Nanobody designs against the DUF7041 domain-containing protein of Hymenolepis diminuta

Target sequence: MSNESELAVNAVVAPITYPILDPRNPYVWFRQVEKIWRLRVISKQKTMFQHVLSALSIVVAAQVIDIVDKAPEDKFYDTLKRAVISRLFDS

Starting nanobody, numbered sequentially along the chain: QVQLQESGGGLVQPGGSLRLSCAASGSDSSYDLAGWYRQAPGKQREPVAISIPEGLTLYAEPVKGRFTISRDNAQNKVYLQMNSLKPEDTAVYYCWLFQLNSGTRSWGQGTQVTVSS

The predicted pose of the binder on its target:
């Protein structure tokens, strides 16, 4: 007889699927992502920084990493957000 | 403070495989981000792969599906598995680490990869 054992409580938060970043309106994207984080109780700058990096192209991610070099850890997301908006809006 | 040493480069025929290794040593060799750049003769360095914590990765379009970055945090090593190699992959490959707690990026010395028949 098959045994349909129920899964253990998933301690890993379900993978977050972020919306596709539209370079013409990065403010809307950040607002959507920040709402997801608020609902998931994600507030660490380092975690938010890493999640945003994973949504970027490698070229943009590499450029952003160069910009946040030597930024304080508690400012990584704020620095990243400013840099992404500046590069996408001005280009 | 962190010293990086690449290994695993060499001469390989088109369609072959290589596994690059990057070993970190020094007094504080922990890291958050790791990646690989490459530089072909007469060209600027370009990003190849980035490893982000929690198993997240980014790849340059020309290498997607062929290259895989991975890391062994217990041994402080970063790897680049390169499959289906092409002549245009010929370059010096540099690993790098980024430590978020200090905002410091460290670079390796590079290892040559040559893909030719």
């Amino acid at each position: 007889m098959s045994n349909e054992s129920e899964l253990a409580v998933n301690a890993v938060v379900a993978p977050i699927t972020y919306p596709i970043l539209d370079p013409r309106n990065p403010y809307v994207w950040f607002r959507q992502v920040e709402k997801i984080w608020r609902l998931r109780v994600i507030s660490k700058q380092k975690t938010m920084f890493q999640h945003v990096l994973s949504a970027l192209s490698i070229v943009v991610a590499a450029q952003v990493i160069d910009i946040v070099d030597k930024a304080p850890e508690d400012k990584f997301y704020d620095t990243l957000k400013r840099a992404v908006i500046s590069r996408l809006f001005d280009s | 403070q962190v010293q990086l040493q690449e290994s695993g480069g060499g001469l390989v025929q088109p369609g072959g495989s290589l596994r690059l290794s990057c070993a970190a040593s020094g007094s504080d060799s922990s890291y958050d981000l790791a990646g690989w750049y490459r530089q072909a003769p007469g060209k600027q360095r370009e990003p190849v792969a980035i490893s982000i914590p929690e198993g997240l990765t980014l790849y340059a379009e020309p290498v997607k599906g062929r290259f895989t970055i991975s890391r062994d945090n217990a041994q402080n090593k970063v790897y680049l598995q390169m499959n289906s190699l092409k002549p245009e992959d010929t370059a010096v490959y540099y690993c790098w680490l980024f430590q978020l707690n200090s905002g410091t990026r460290s670079w390796g010395q590079g290892t040559q990869v040559t893909v030719s028949s």

All structures and outcomes here were computed by prediction, and none was measured in an experiment.

Round 1. The edit Y59->N, in the binder's CDR2, made no predicted difference. The tyrosine had only grazed the target's I58, and the smaller asparagine did the same, which suggested that the ring contributed little. The starting design remained the running best.

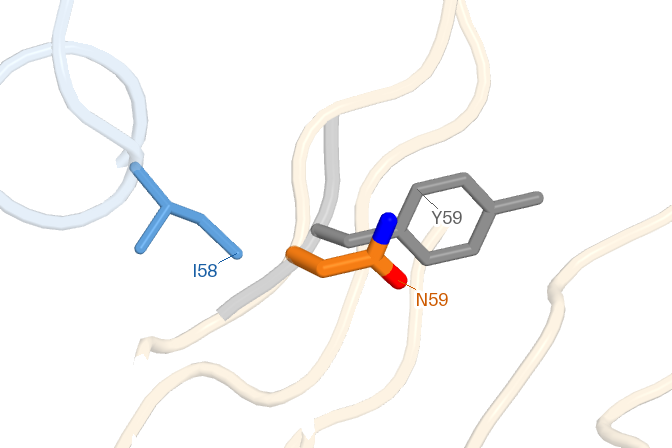
Y59->N beside the target's I58, with the old side chain in gray, the new one in orange and target residues in blue. These views use one predicted model apiece and draw its polar contacts as dashes; the text goes by what most predictions agree on, which may be fewer bonds.

Round 2. I52->L in CDR2 and G103->M in CDR3 were together computed to be unfavorable. The isoleucine had rested against the target's Q50, L53 and S54; leucine, which branches farther from the backbone, kept L53 and S54 but lost Q50. The binder's L56 and L58 also came away from S54. Methionine reached the target's E73 and F76, where glycine had only brushed D69. The loosening of CDR2 may have outweighed that new contact, but the edits could not be judged separately, and both were dropped.

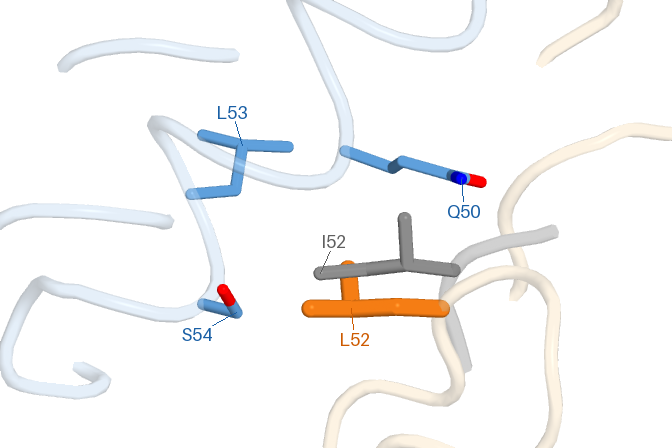
I52->L with the target's Q50, L53 and S54.

Round 3. Y59->M was computed to be neutral. Like tyrosine, the flexible, nonpolar methionine stayed at the fringe of the target's I58. A new contact elsewhere, between the binder's L100 and the target's Q50, brought no evident benefit, and Y59 was kept.

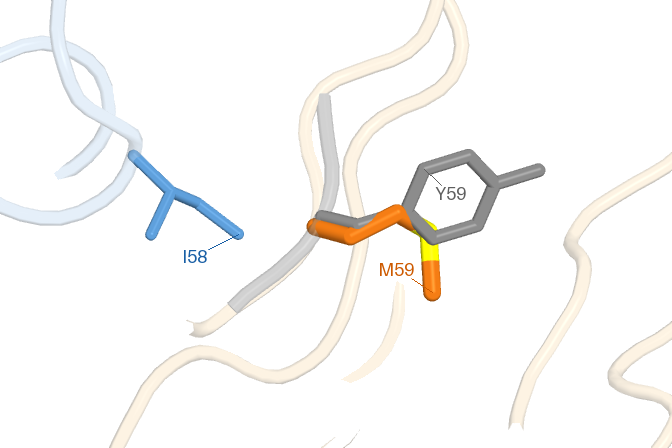
Y59->M next to the target's I58.

Round 4. Shortening a CDR3 side chain with L100->V left the prediction about the same. Leucine had lain against the target's K46 and F76, whereas valine lay against K46 and F49. Trading one phenylalanine neighbor for another appeared to be an even exchange, and the running best did not change.

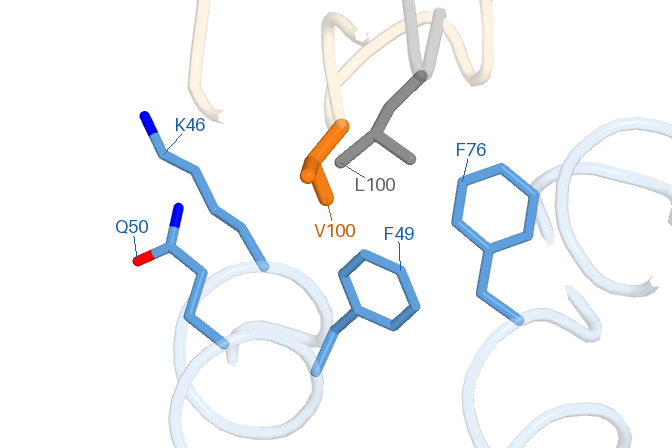
L100->V among the target's K46, F49, Q50 and F76.

Round 5. The pair L58->E in CDR2 and G103->Y in CDR3 gave a large predicted loss. The binder could no longer be placed on the target with confidence, so there were no new contacts to interpret. L58 had covered the target's S54 and I58, and a charged carboxylate would plausibly suit that partly nonpolar surface poorly. A bulky ring in place of glycine might also have disturbed CDR3. Either edit could have been responsible, and neither was kept.

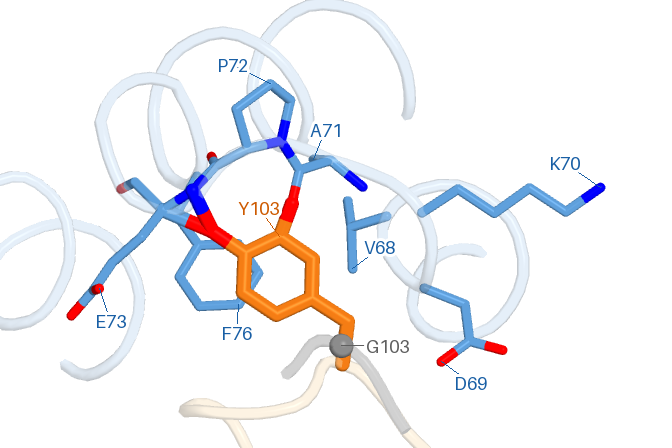
G103->Y with the target's V68 through E73 and F76.

Round 6. L56->N, in CDR2, produced a predicted gain. Leucine had simply leaned on the target's S54, while the asparagine residue hydrogen-bonded to it through its own backbone. The backbone of the binder's E54 also bonded to the target's Q50, and the binder's N101 bonded to K46, although P53 eased away from Q50. A small polar residue probably let the loop settle better against this polar stretch of helix. The design with N56 became the running best.

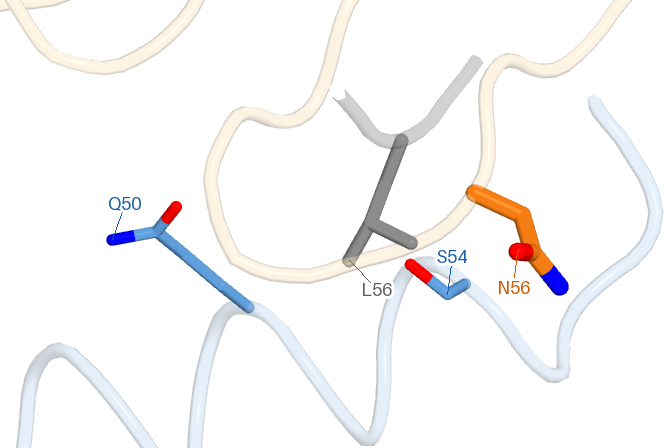
L56->N near the target's Q50 and S54.

Round 7. With Y59->R there was neither a predicted gain nor a loss. Arginine, too, only skimmed the target's I58. The backbone hydrogen bonds from the binder's E54 and N56 disappeared, while P53 settled against the target's Q50 and N56 against S54. Those particular bonds therefore seemed replaceable, and perhaps not the whole explanation for round 6. The edit was set aside.

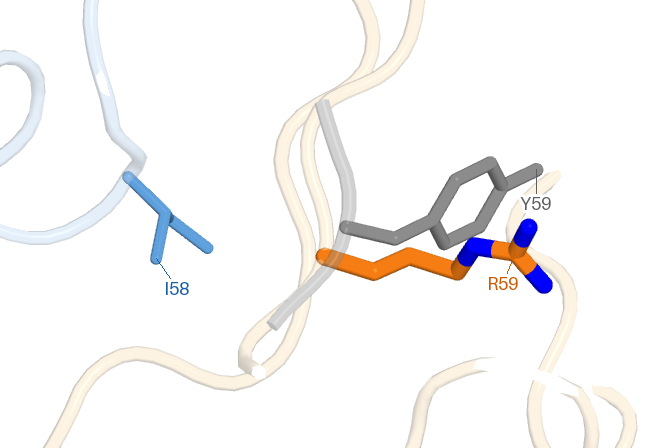
Y59->R alongside the target's I58.

Round 8. R105->M, in CDR3, had no clear computed effect. Methionine preserved the arginine's nonpolar contact with the target's I65 but could not form its salt bridge to D66. The bridge between the binder's D32 and the target's K46 also went, while the binder's E54 gained a hydrogen bond to T47. Neither bridge appeared essential, perhaps because exposed charges are already well served by water. R105 stayed.

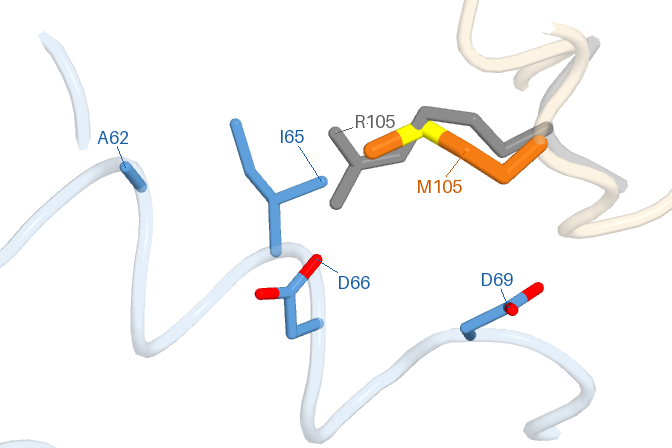
R105->M with the target's A62, I65, D66 and D69.

Round 9. P53->G in CDR2 combined with F98->L in CDR3 was computed to be about even with the running best. Proline had been in marginal contact with the target's Q50, and glycine made no lasting contact. Phenylalanine had spread over the target's I65, V68 and D69, of which leucine retained only D69. The hydrogen bonds gained in round 6 were lost, while the backbone of the binder's I52 bonded to Q50 and D32 moved against K46. The contacts did not explain why these losses cost so little. Neither edit was carried forward.

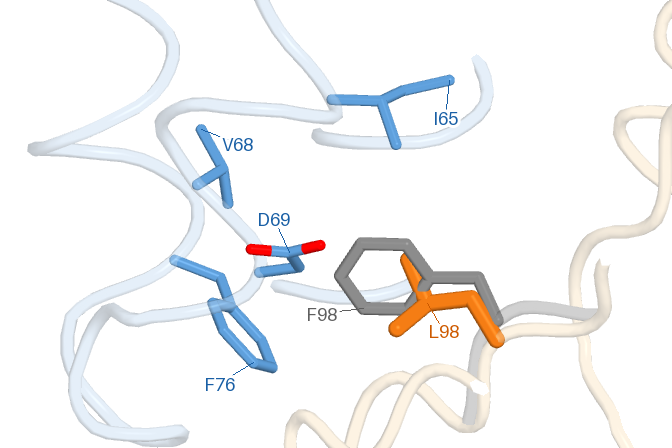
F98->L facing the target's I65, V68, D69 and F76.

Round 10. Introducing a charge with L100->E changed little in the prediction. In the running best, leucine touched the target's K46, F49, Q50 and F76. Glutamate still lay against K46, F49 and F76, and it hydrogen-bonded to Q50. Elsewhere, the binder's F98 reached F76, and G103 lost a backbone-to-backbone bond with the target's K70. The site seemed open enough to accommodate a polar tip while the carbon stem did the packing. Leucine was retained.

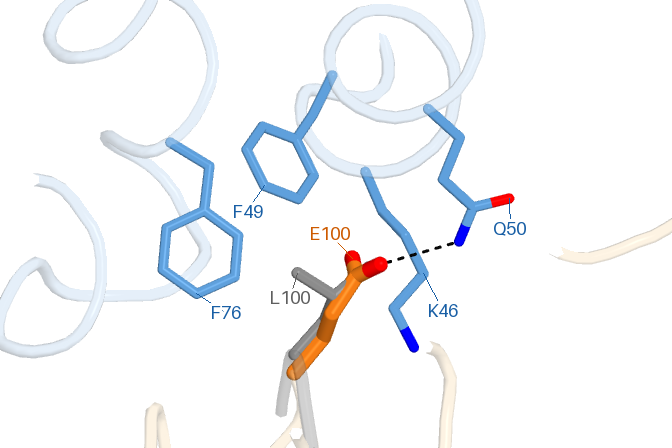
L100->E among the target's K46, F49, Q50 and F76.

Round 11. The CDR3 edits N101->W and G103->R together led to a predicted loss. Asparagine had hydrogen-bonded to the target's K46, and the much larger tryptophan found no stable partner. Arginine gave up the glycine's backbone bond to the target's K70 and lay against E73 and F76 instead. A large nonpolar ring left without a partner was one possible cause, but this round alone could not assign the loss. Both edits were discarded.

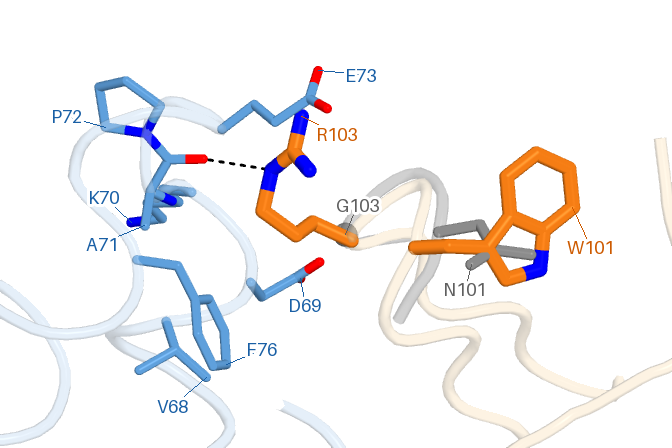
N101->W and G103->R, with the target's V68 through E73 and F76.

Round 12. D32->E, in CDR1, was neutral in the prediction. Aspartate had formed a salt bridge with the target's K46; the longer glutamate carried the same charge but made no persistent contact. As in round 8, the bridge appeared dispensable. The running best kept D32.

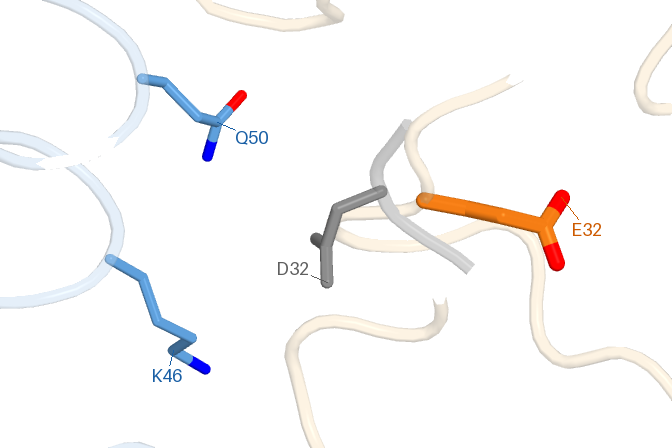
D32->E near the target's K46 and Q50.

Round 13. L100->F was computed to be favorable. The ring kept the leucine's contacts with the target's K46, F49 and F76 and let go of Q50. In CDR2, E54 gained packing and a hydrogen bond with the target's T47, and N56 drew against S54, while in CDR3 N101 lost its bond to K46. Since leucine, valine and glutamate had fared alike, the advantage probably came from a broad aromatic face fitting against the target's phenylalanines and the lysine's carbon chain. F100 joined N56 in the running best.

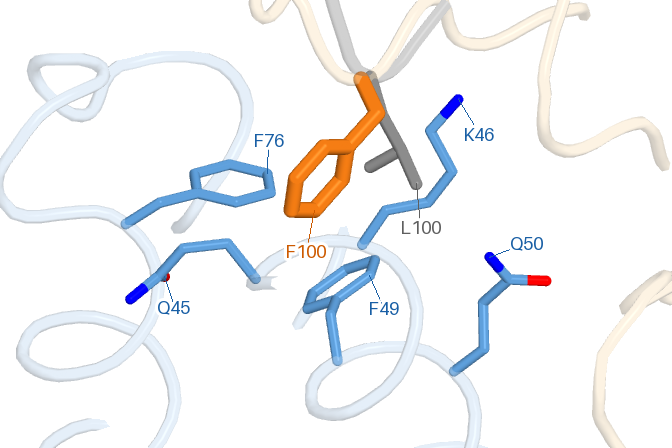
L100->F with the target's Q45, K46, F49, Q50 and F76.

Round 14. G103->R, this time alone, gave a predicted gain. Glycine had only brushed the target's D69, whereas arginine extended to E73, in a loop, and to F76. The binder's F98 shifted from F76 to F49. Arginine's long stem and positive tip plausibly suited an aromatic ring beside an acidic residue, although no salt bridge was seen. The result pointed toward N101->W as the liability in round 11, with the caveat that F100 had been added since. R103 was carried forward.

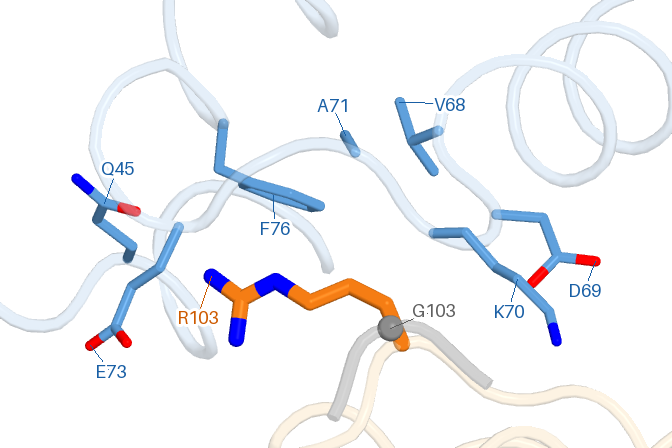
G103->R with the target's Q45, V68 through A71, E73 and F76.

Round 15. P53->T in CDR2 and R105->K in CDR3 were jointly computed to be favorable. Proline had hardly met the target's Q50, while threonine hydrogen-bonded to it through the backbone, where it has an amide hydrogen that proline lacks. Lysine kept the arginine's salt bridge to the target's D66, lost the contact with I65 and added a backbone hydrogen bond to D69. The binder's L33 moved from Q50 to L53, its framework residue Y37 reached A62, and N56 bonded to the backbone of S54. The gain could not be credited to either edit alone, and both entered the running best.

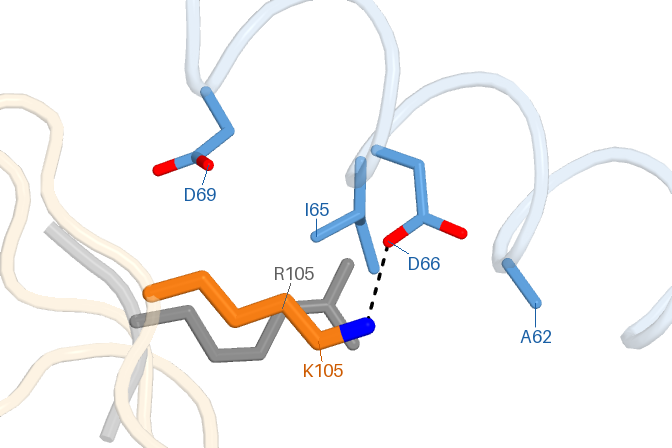
R105->K with the target's A62, I65, D66 and D69.

Round 16. The reversion F100->L resulted in a predicted loss. Phenylalanine by now spanned the target's Q45, K46, F49 and F76; leucine held K46 and F49 and picked up Q50, but missed Q45 and F76. Packing also fell away between the binder's D32 and the target's K46, between L33 and F49, and between Y37 and A62. This agreed with round 13 and suggested that the ring helped seat the wider interface. F100 was kept.

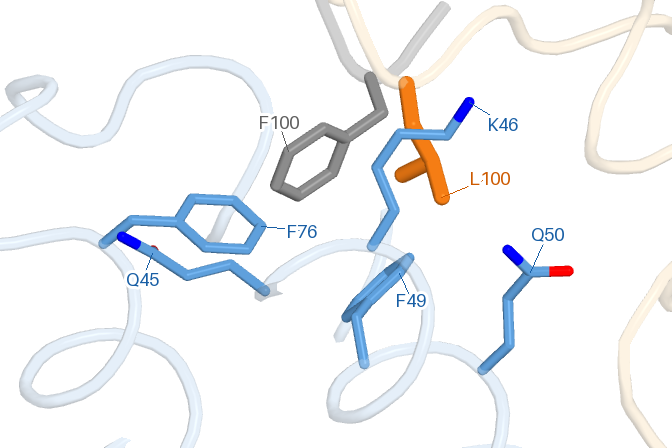
F100->L among the target's Q45, K46, F49, Q50 and F76.

Round 17. I52->T was computed to be strongly unfavorable. Isoleucine had fitted against the target's Q50 and L53, while the smaller, polar threonine only grazed Q50. The binder's E54 lost its hold on T47 and Y37 left A62, which a new hydrogen bond from N56 to S54 did not offset. The nonpolar bulk of I52 probably anchored CDR2 on the helix. That reading also fitted round 2, although leucine was never tried alone. The edit was rejected.

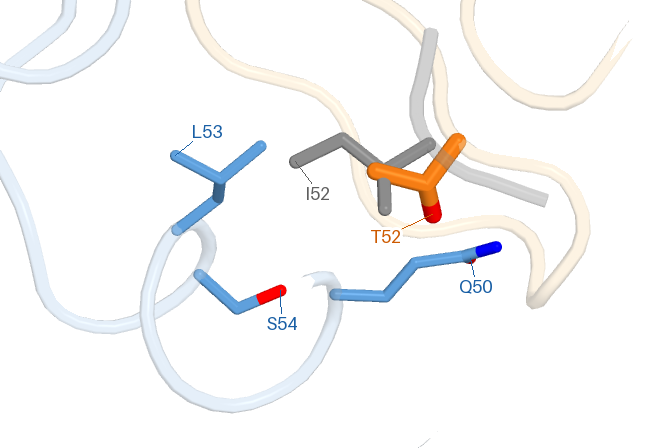
I52->T with the target's Q50, L53 and S54.

The best design overall came from round 15 and carried P53->T, L56->N, L100->F, G103->R and R105->K. It showed a large predicted gain over the start, and its interface was modelled with confidence.

Final sequence: QVQLQESGGGLVQPGGSLRLSCAASGSDSSYDLAGWYRQAPGKQREPVAISITEGNTLYAEPVKGRFTISRDNAQNKVYLQMNSLKPEDTAVYYCWLFQFNSRTKSWGQGTQVTVSS

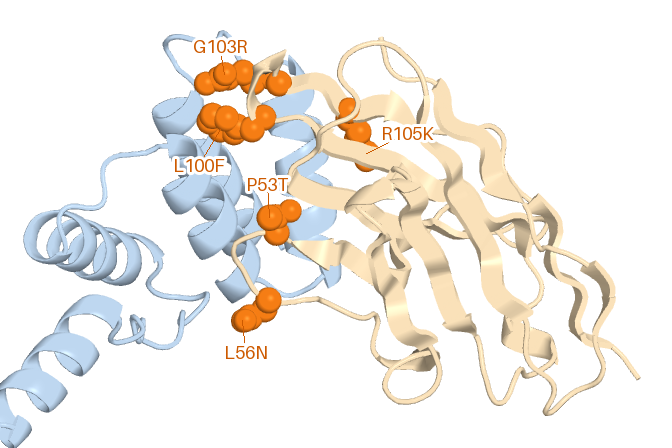
The final complex, with the target in pale blue, the binder in pale orange and the side chains that differ from the start as orange spheres.

Against this largely helical site, the predictions favored nonpolar anchors with polar residues around them. The best-supported anchors were isoleucine at binder position 52, against the target's Q50 and L53, and phenylalanine at 100, against Q45, K46, F49 and F76. The binder's L33, Y37, P47, I50, L58, W96 and F98 covered the surface formed by the target's F49, L53, I58, V59, A62, I65 and V68, though none of them was edited alone. Around that core, the predictions favored asparagine at 56 by the target's S54, arginine at 103 over E73 and F76, and, as a pair, threonine at 53 by Q50 with lysine at 105 by D66 and D69.

The edits at binder position 59 made little predicted difference, as did losing the salt bridges from 32 and 105. The predictions argued against a small polar residue at 52 and against giving up the ring at 100. Leucine at 52, glutamate at 58, tryptophan at 101, and methionine or tyrosine at 103 also warranted caution, although each was computed to be unfavorable only in combination with another edit.